The starting design was a helical minibinder of 67 residues, modelled against an OmpA family protein from Gemmatimonadetes.

Starting design: MLIDSEDMTEEEQEEAIERFYEENKDDPEKLEEALDELMAAGSSFRILILMLMKLFAARERAARRRR

Target, possibly a single domain of the protein: MAAMEAGDFTAARELLERAVSDYPGTTCADSAPADIERAMDGEAIVARIHFDYNESAITDDAAAILQNKADALRDRSGIRLRVEGHCDERGSLEYNQALGLRRAQAAVDYLSSLGLDAARFDVVTFGEEMPLTRGSNESAWRQNRRGEFVITDGDI

Computed backbone of the complex, before any changes:
Amino acid sequence: MAAMEAGDFTAARELLERAVSDYPGTTCADSAPADIERAMDGEAIVARIHFDYNESAITDDAAAILQNKADALRDRSGIRLRVEGHCDERGSLEYNQALGLRRAQAAVDYLSSLGLDAARFDVVTFGEEMPLTRGSNESAWRQNRRGEFVITDGDI
Amino acid sequence: MLIDSEDMTEEEQEEAIERFYEENKDDPEKLEEALDELMAAGSSFRILILMLMKLFAARERAARRRR
């Protein structure tokens, strides 16, 4: 079974909003507010973060995303995540494996500082080997310098 | 009973929903009843959303036939 991604949760939220709008008074519309909250929590839990070139420090934008993620995770203690560190292509494979690991660990350290049990997170690195976007330009590199968050256990 | 979560994996549940849709895609009310049953049974979020997608597909299909 494939894990739900951010786009899946967004599509679910939009569909539930349509149920409320187009079919008021049905059981699905009456139940939709709670299910919309589940979808929004899913969006927050799997939301990606990004890093500056050659950095593993959590940026202000990443911190905001991690805070929302922590809020969603706090109420859903059964959820476990794989936290993946990723890099752009610049540098050696060995260097980027280590940088990816530092990025993933920095994200987990930040979530732990917000009160979450670090045991909920499996840290892995992919270095430069799993680009989100191919290309040797700043646009692609910015997208590739990232942390990915994959639900590996539990249901939203 | 379309889904029995005690006896079926999520993959099996997804396949059952696909078959149910193919058999009932011209009857949105029947798909709505199935969604209500899945909600009452406490089905997983993924399963509920899949059934809801099928209901909307059936409603769109019915709307096209009226034009």
């Amino acid at each position: 079974m494939a894990a739900m991604e951010a786009g899946d949760f967004t599509a679910a939220r939009e569909l539930l909003e349509r149920a409320v709008s187009d079919y008021p008074g049905t059981t699905c519309a009456d139940s939709a507010p709670a299910d919309i909250e589940r979808a929004m929590d899913g969006e927050a839990i799997v939301a990606r973060i990004h890093f500056d070139y050659n950095e593993s420090a959590i940026t202000d934008d990443a911190a905001a995303i991690l805070q929302n993620k922590a809020d969603a995770l706090r109420d859903r203690s059964g959820i476990r995540l794989r936290v993946e560190g990723h890099c752009d292509e610049r540098g050696s494979l060995e260097y980027n494996q280590a940088l990816g690991l530092r990025r993933a660990q920095a994200a987990v350290d930040y979530l732990s500082s917000l009160g979450l049990d670090a045991a909920r997170f499996d840290v892995v690195t992919f270095g430069e080997e799993m680009p989100l976007t191919r290309g040797s330009n700043e646009s692609a590199w910015r997208q590739n310098r990232r942390g990915e968050f994959v639900i590996t256990d539990g249901d939203i | 009973m379309l889904i029995d979560s005690e006896d079926m994996t999520e993959e099996e549940q997804e396949e059952a929903i696909e078959r149910f849709y193919e058999e009932n895609k011209d009857d949105p009310e029947k798909l709505e009843e199935a969604l209500d049953e899945l909600m009452a049974a406490g089905s997983s979020f993924r399963i509920l959303i899949l059934m809801l997608m099928k209901l909307f597909a059936a409603r769109e299909r019915a709307a096209r036939r009226r034009r």

The binder's third helix formed most of the interface. Its Phe45, Ile49, Leu52, Met53 and Phe56 covered a largely nonpolar strip running from target Met4 and Phe9, past Leu15 and Leu16, to Tyr23. The second helix rested against target Thr27 and Cys28, and the first reached target Met1.

Each trial mutated the parent sequence, meaning the best binder design up to that point. All structures and outcomes were computed predictions, and nothing was measured in a laboratory.

## Trial 1

Asp36His + Phe56Tyr changed an aspartate lying against target Thr27 and a ring set among target Leu15, Arg18, Ala19 and Tyr23. The variant was predicted to bind worse and could not be placed reliably. Burying the new hydroxyl may have been costly, although the histidine could equally have been responsible.

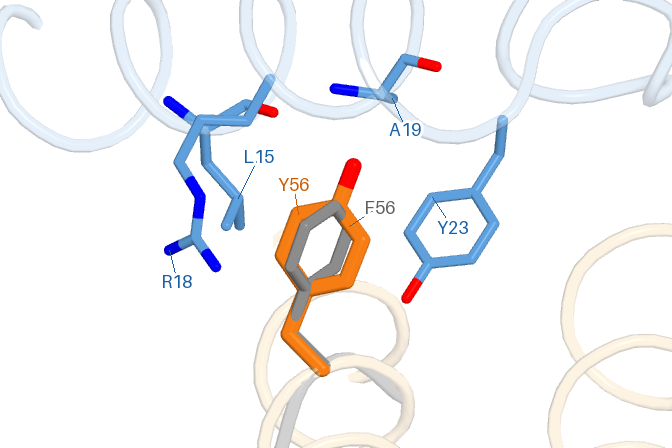
Phe56Tyr overlaid on the parent's pose, with the old side chain gray, the new one orange, and target Leu15, Arg18, Ala19 and Tyr23 blue. The close-ups each come from a single predicted structure, whose polar contacts are dashed; only those that persist from model to model count as bonds in the text.

## Trial 2

In Asp36Asn + Ser44Lys + Leu52Phe, the aspartate had touched target Thr27, the loop serine had grazed target Asp155, and the leucine had nestled against target Leu15, Leu16 and Cys28. A predicted loss followed, with no dependable binding mode. A rigid ring may have crowded the leucine's site.

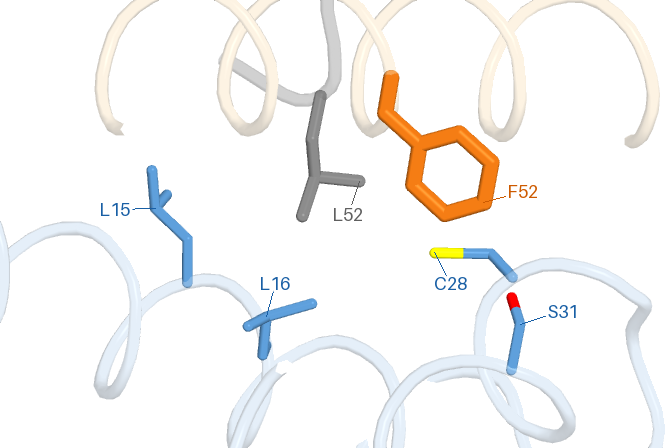
Leu52Phe beside target Leu15, Leu16, Cys28 and Ser31.

## Trial 3

Binder Arg46 lay against target Met1 and Met4 and hydrogen-bonded to the backbone of target Ala2. Arg46Tyr + Phe56Met replaced it along with the ring beside target Tyr23. Predicted binding worsened. The complex was too uncertain to show which mutation mattered.

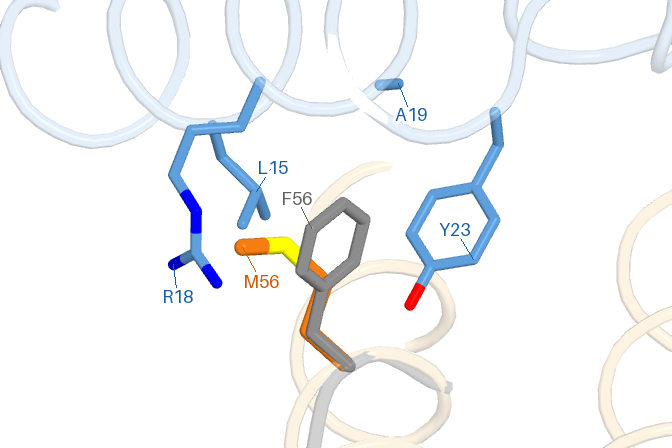
Phe56Met on the parent's pose, with target Leu15, Arg18, Ala19 and Tyr23.

## Trial 4

Phe45Met + Phe56His exchanged the rings at both ends of the strip. Binder Phe45 had been surrounded by target Met4, Phe9, Ala12, Asp35, Arg38 and Ala39, and shared a backbone hydrogen bond with target Asp155. The result was a predicted loss without a clear pose. Flexible methionine and polar histidine may have covered these surfaces less well.

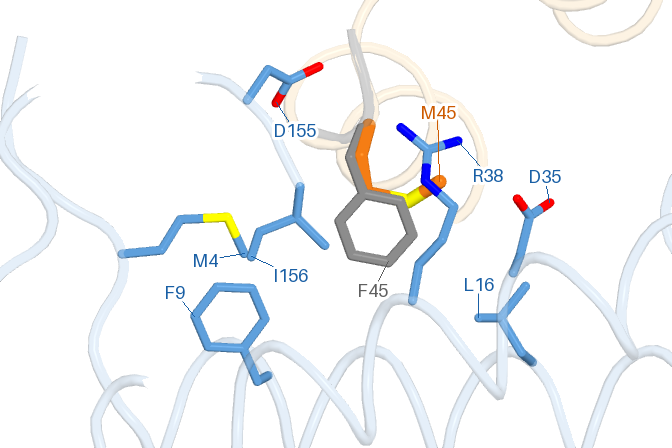
Phe45Met on the parent's pose, near target Met4, Phe9, Asp35 and Arg38.

## Trial 5

Phe45Val + Leu52Arg + Glu60Met altered the ring by target Phe9, the leucine by target Leu16 and a glutamate salt-bridged to target Arg18. This combination was expected to bind worse, and its placement was unresolved. A smaller anchor, a charge among nonpolar groups and a missing ion pair were all plausible causes.

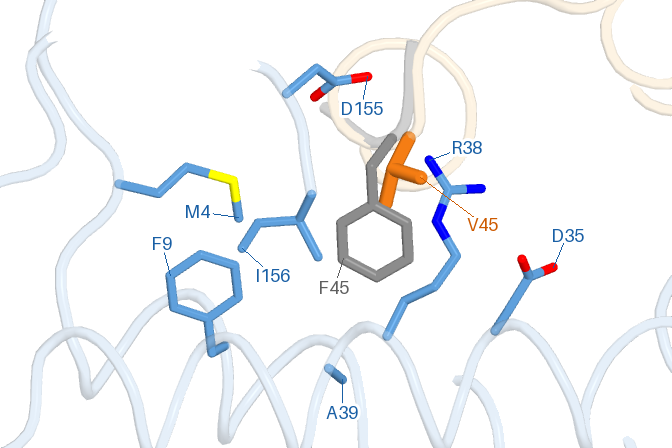
Phe45Val on the parent's pose, near target Met4, Phe9, Arg38 and Ala39.

## Trial 6

Leu52Ser alone put a small polar side chain where leucine had met target Leu15, Leu16 and Cys28. It gave a predicted loss, and no reliable complex emerged. Because nothing else was mutated, the trial suggested that this patch needed nonpolar bulk from binder position 52.

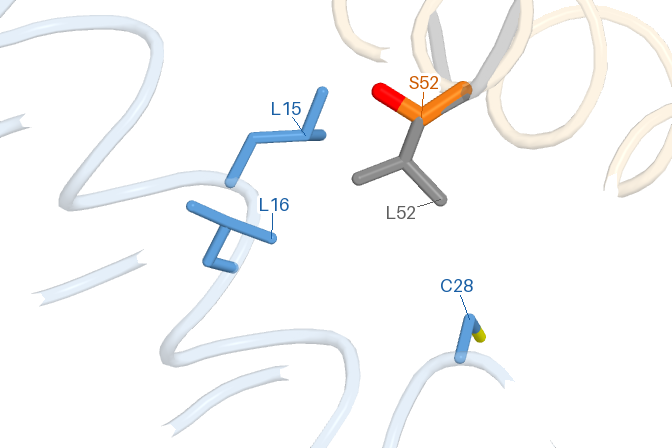
Leu52Ser on the parent's pose, facing target Leu15, Leu16 and Cys28.

## Trial 7

Glu14Ala + Phe45Leu + Leu52Asn changed a first-helix glutamate that brushed target Met1, together with the residues against target Phe9 and Leu16. Modelled binding was worse, with the binder's position uncertain. Asparagine probably shared serine's difficulty on the nonpolar patch, though its effect was not isolated.

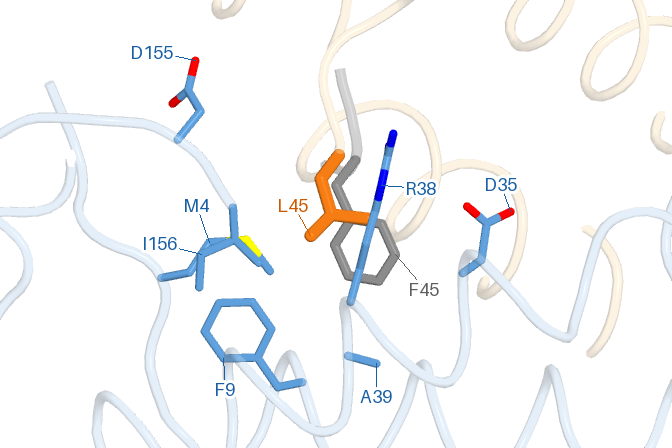
Phe45Leu among target Met4, Phe9, Asp35 and Arg38.

## Trial 8

Glu32Lys + Leu52Phe + Phe56Thr reversed a charge in faint contact with target Thr26 and replaced two residues lying on target Leu15. The outcome was a predicted loss, with no trustworthy pose. Enlarging one side chain while shrinking its neighbour a helical turn away may have left an uneven binding face.

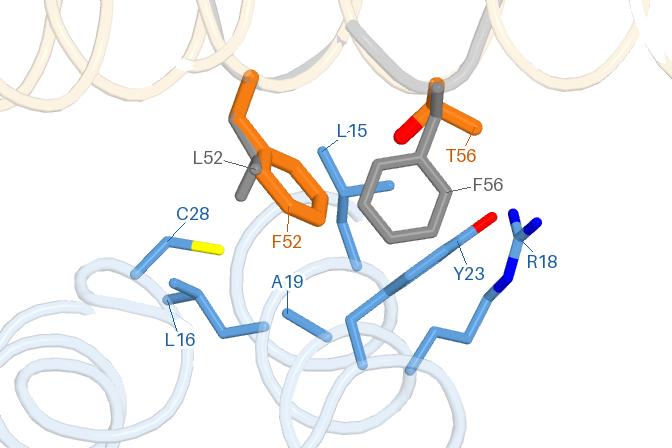
Leu52Phe + Phe56Thr on the parent's pose, with target Leu15, Leu16, Tyr23 and Cys28.

## Trial 9

Leu35Trp + Phe45Tyr + Phe56Tyr enlarged a second-helix leucine touching target Cys28 and added hydroxyls to the rings by target Phe9 and Tyr23. The variant was predicted to bind worse and found no convincing orientation. Crowding was one possible reason, and burial of hydroxyls without hydrogen-bond partners was another.

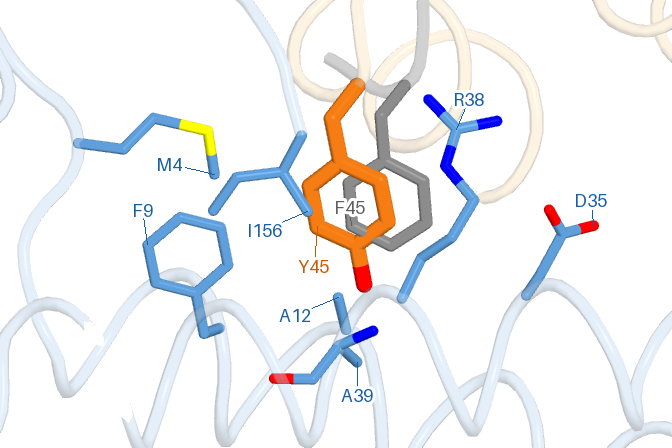
Phe45Tyr among target Met4, Phe9, Ala12 and Arg38.

## Trial 10

Arg46Gly + Leu52Ile removed the side chain reaching target Met1, Ala2 and Met4, and reshaped the one on target Leu15, Leu16 and Cys28. Predicted binding was about the same, so the parent sequence stayed.

Binder Gly46 only skimmed target Met4. Binder Ile52 kept target Leu15 and Cys28 but not Leu16, and binder Met39 lost target Cys28. Isoleucine apparently supplied enough nonpolar bulk, and the arginine seemed dispensable in this setting.

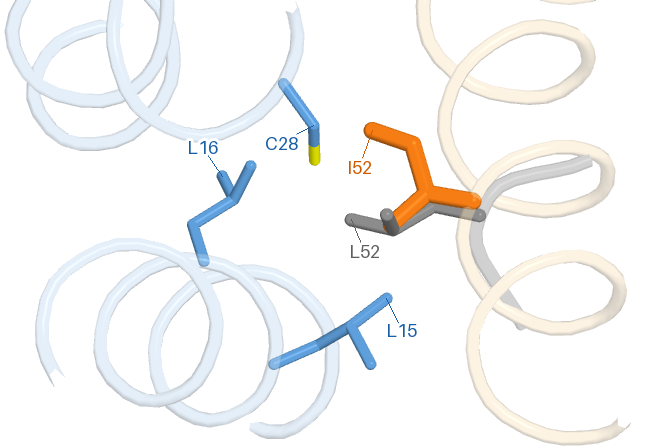
Leu52Ile beside target Leu15, Leu16 and Cys28.

## Trial 11

Glu14Phe placed an aromatic ring at a position with only marginal contact to target Met1. It produced a predicted loss and an uncertain complex. So slight an original contact did not explain the result.

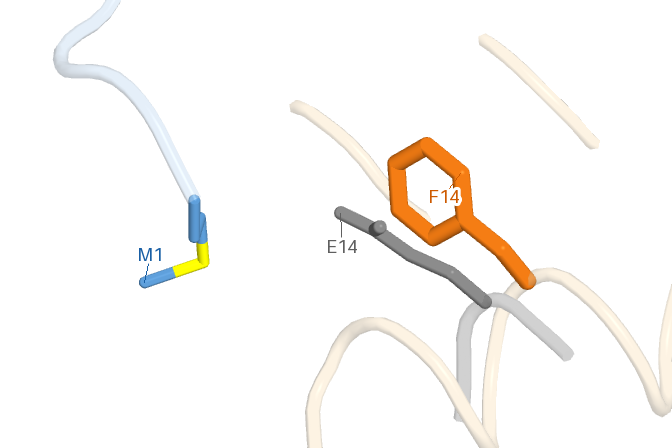
Glu14Phe with target Met1.

## Trial 12

Met53Glu + Glu60Asp introduced an acid where methionine had touched target Leu15 and shortened the acid paired with target Arg18. The pair gave a predicted gain and became the parent sequence.

Both contacts survived, with binder Glu53 on target Leu15 and binder Asp60 bridging to target Arg18. The shorter acid may have improved the bridge's geometry, or extra negative charge may have suited the arginine's surroundings. The unchanged contacts could not settle this.

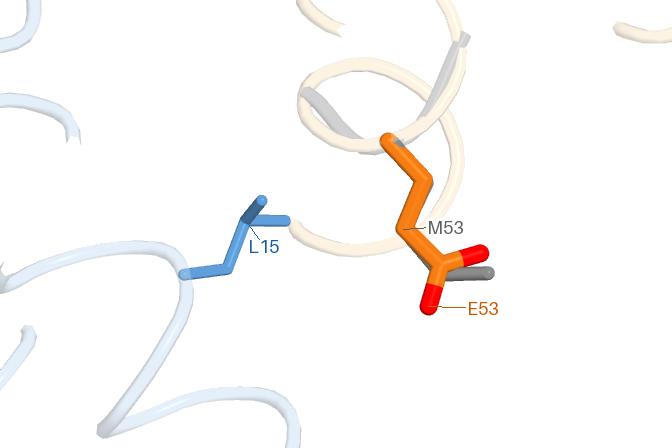
Met53Glu beside target Leu15.

## Trial 13

Phe45Leu + Arg46Gln + Asp60Ser replaced the ring in the pocket around target Phe9, the arginine bonded to target Ala2 and the partner of target Arg18. The variant was predicted to bind worse than the new parent sequence.

Binder Leu45 lacked the ring's contacts with target Ala12 and Asp35, and the backbone bond to target Asp155 was gone. Binder Gln46 kept only target Met4, while binder Ser60 had no stable partner and binder Ile49 left target Leu16. The second helix gained contacts with target Cys28, Ser31 and Ala32, but these apparently could not offset a looser third helix.

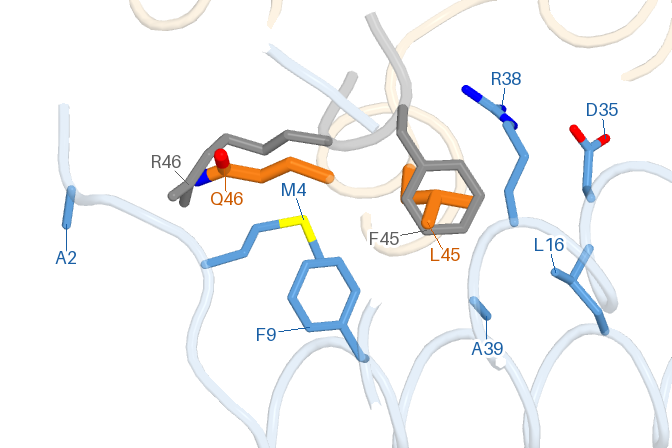
Phe45Leu + Arg46Gln with target Ala2, Met4, Phe9 and Arg38.

## Trial 14

Asp36Asn + Arg46Ala + Leu55Val neutralized the residue on target Thr27, truncated the one on target Ala2 and Met4, and trimmed a leucine with no consistent target contact. A predicted loss resulted. Binder Asn36 still met target Thr27, binder Ala46 scarcely reached target Met4, and binder Val55 stayed unengaged. Losing the arginine may have contributed, but its tolerated removal in trial 10 cautioned against blaming it alone.

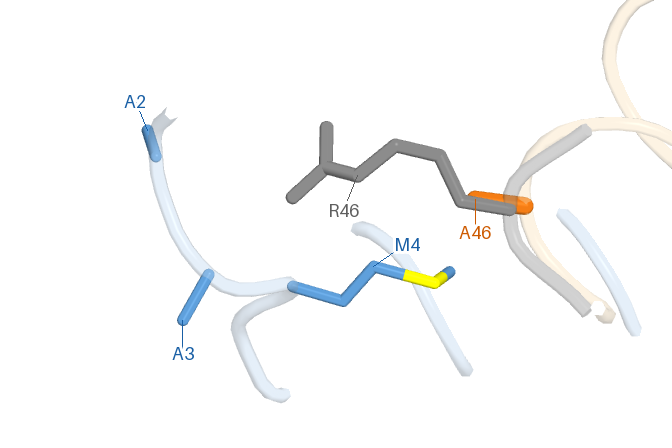
Arg46Ala near target Ala2, Ala3 and Met4.

## Trial 15

Phe56Leu substituted a smaller aliphatic side chain for the ring among target Leu15, Arg18, Ala19 and Tyr23. The predicted gain was large, and the mutation entered the parent sequence.

Binder Leu56 retained all those neighbours. Elsewhere, binder Glu32 settled against target Thr27 and hydrogen-bonded to the backbone of target Thr27 and Cys28, while binder Asp36 and Glu53 released target Thr27 and Leu15, respectively. Leucine probably fitted the site more comfortably while remaining nonpolar, allowing the second helix to seat differently. A single mutation had thus altered contacts well beyond its own position.

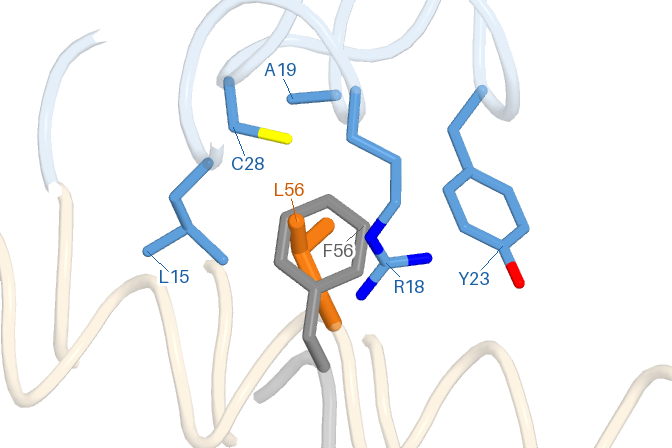
Phe56Leu among target Leu15, Arg18, Ala19 and Tyr23.

## Trial 16

Phe45Arg introduced a charge where the ring had been enclosed by target Met4, Phe9, Ala12, Asp35, Arg38 and Ala39. The variant was predicted to bind far worse and had no credible pose. Although target Asp35 offered a possible partner, the cost of stripping water from arginine beside nonpolar groups and target Arg38 probably prevailed.

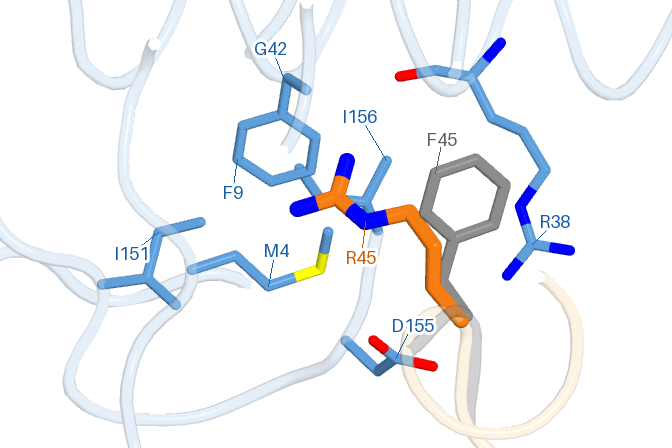
Phe45Arg on the parent's pose, near target Met4, Phe9, Arg38 and Asp155.

## Trial 17

Glu10Asp + Ile49Phe + Asp60Glu shortened the residue on target Met1, enlarged the one on target Ala12 and Leu16, and lengthened the acid that by now bonded to both target Arg18 and Tyr23. The predicted loss was large, and the binding mode became uncertain. Phenylalanine may have wedged the helices apart, or glutamate may have overshot the aspartate's partners.

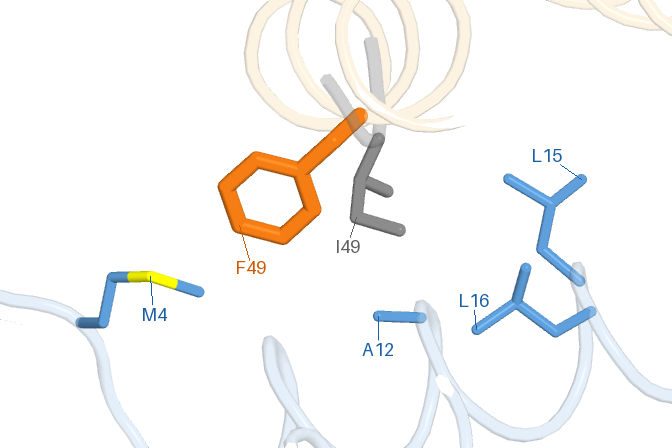
Ile49Phe facing target Met4, Ala12, Leu15 and Leu16.

## Trial 18

Glu37Gln + Met39Lys + Ala63Arg changed the interface's rim. The glutamate had no lasting target contact, the methionine had grazed target Ser31 and Asp35, and the alanine had just reached target Tyr23. This variant was predicted to bind better and became the parent sequence.

Binder Lys39 hydrogen-bonded to target Ser31 and formed a salt bridge with target Asp35. Binder Arg63 lay on target Tyr23 and paired with target Asp22, whereas binder Gln37 remained free of the target. Like charges also drew close, with binder Arg63 near target Arg18 and binder Asp60 near target Asp22. The new ion pairs probably outweighed these repulsions, though no single mutation could be credited.

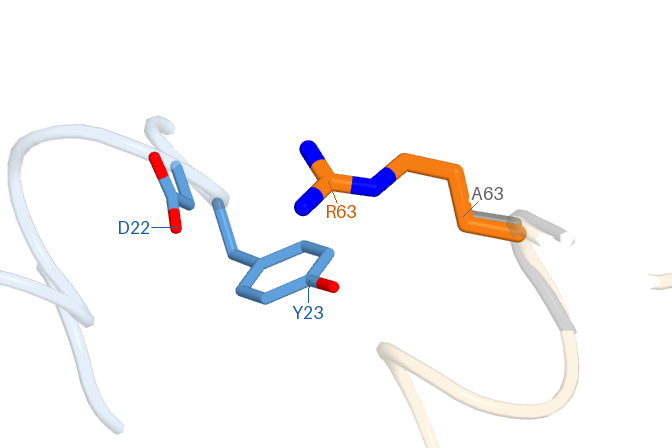
Ala63Arg beside target Asp22 and Tyr23.

## Trial 19

Phe45Met + Arg46His replaced the ring contacting target Met4, Phe9, Ala12, Arg38 and Ala39, and the arginine resting on target Met4. A large predicted loss followed, leaving the parent sequence in place.

Binder Met45 missed target Ala12 and the backbone bond to target Asp155, and binder His46 hardly met target Met4. At the far end, binder Arg63 lost its bridge to target Asp22. Poorer filling of the pocket may have shifted the whole helix, although the histidine's share was unknown.

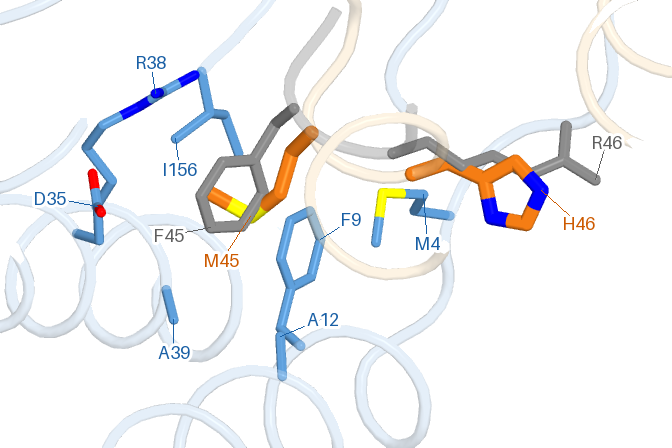
Phe45Met + Arg46His with target Met4, Phe9, Ala12 and Arg38.

## The resulting design

The best design came from trial 18 and was predicted to bind far better than the start. It carried Glu37Gln + Met39Lys + Met53Glu + Phe56Leu + Glu60Asp + Ala63Arg.

Final sequence: MLIDSEDMTEEEQEEAIERFYEENKDDPEKLEEALDQLKAAGSSFRILILMLEKLLAARDRARRRRR

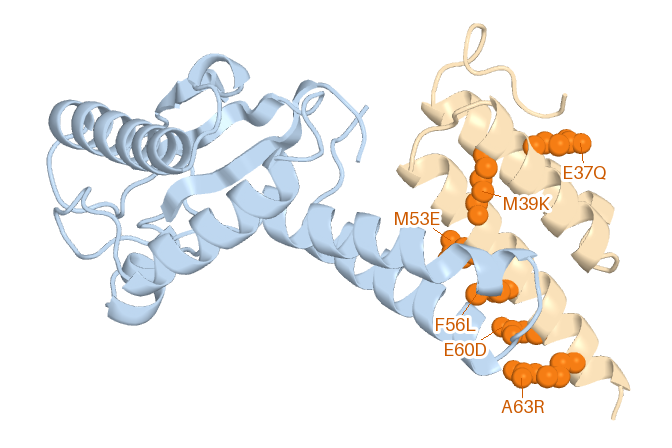
The final complex, with the target pale blue, the binder pale orange and side chains that differ from the start as orange spheres.

The predictions favored a nonpolar ridge on the binder's third helix, made of phenylalanine at 45, isoleucine at 49, leucine at 52 and leucine rather than phenylalanine at 56. Isoleucine also appeared acceptable at 52. Around this ridge they favored polar side chains with specific partners: binder Glu32 for the backbone of target Thr27 and Cys28, binder Lys39 for target Ser31 and Asp35, binder Asp60 for target Arg18 and Tyr23, and binder Arg63 for target Asp22. None of these polar choices was tested alone.

The clearest things to avoid were a positive charge at binder position 45 and a small polar residue at 52, while a ring at 14 was disfavored for unclear reasons. Every other replacement of binder Phe45, and rings at 49 or 52, also came with predicted losses, though always alongside other mutations. Overall, the modelled target preferred closely fitted nonpolar side chains along the centre and complementary charges at the rim.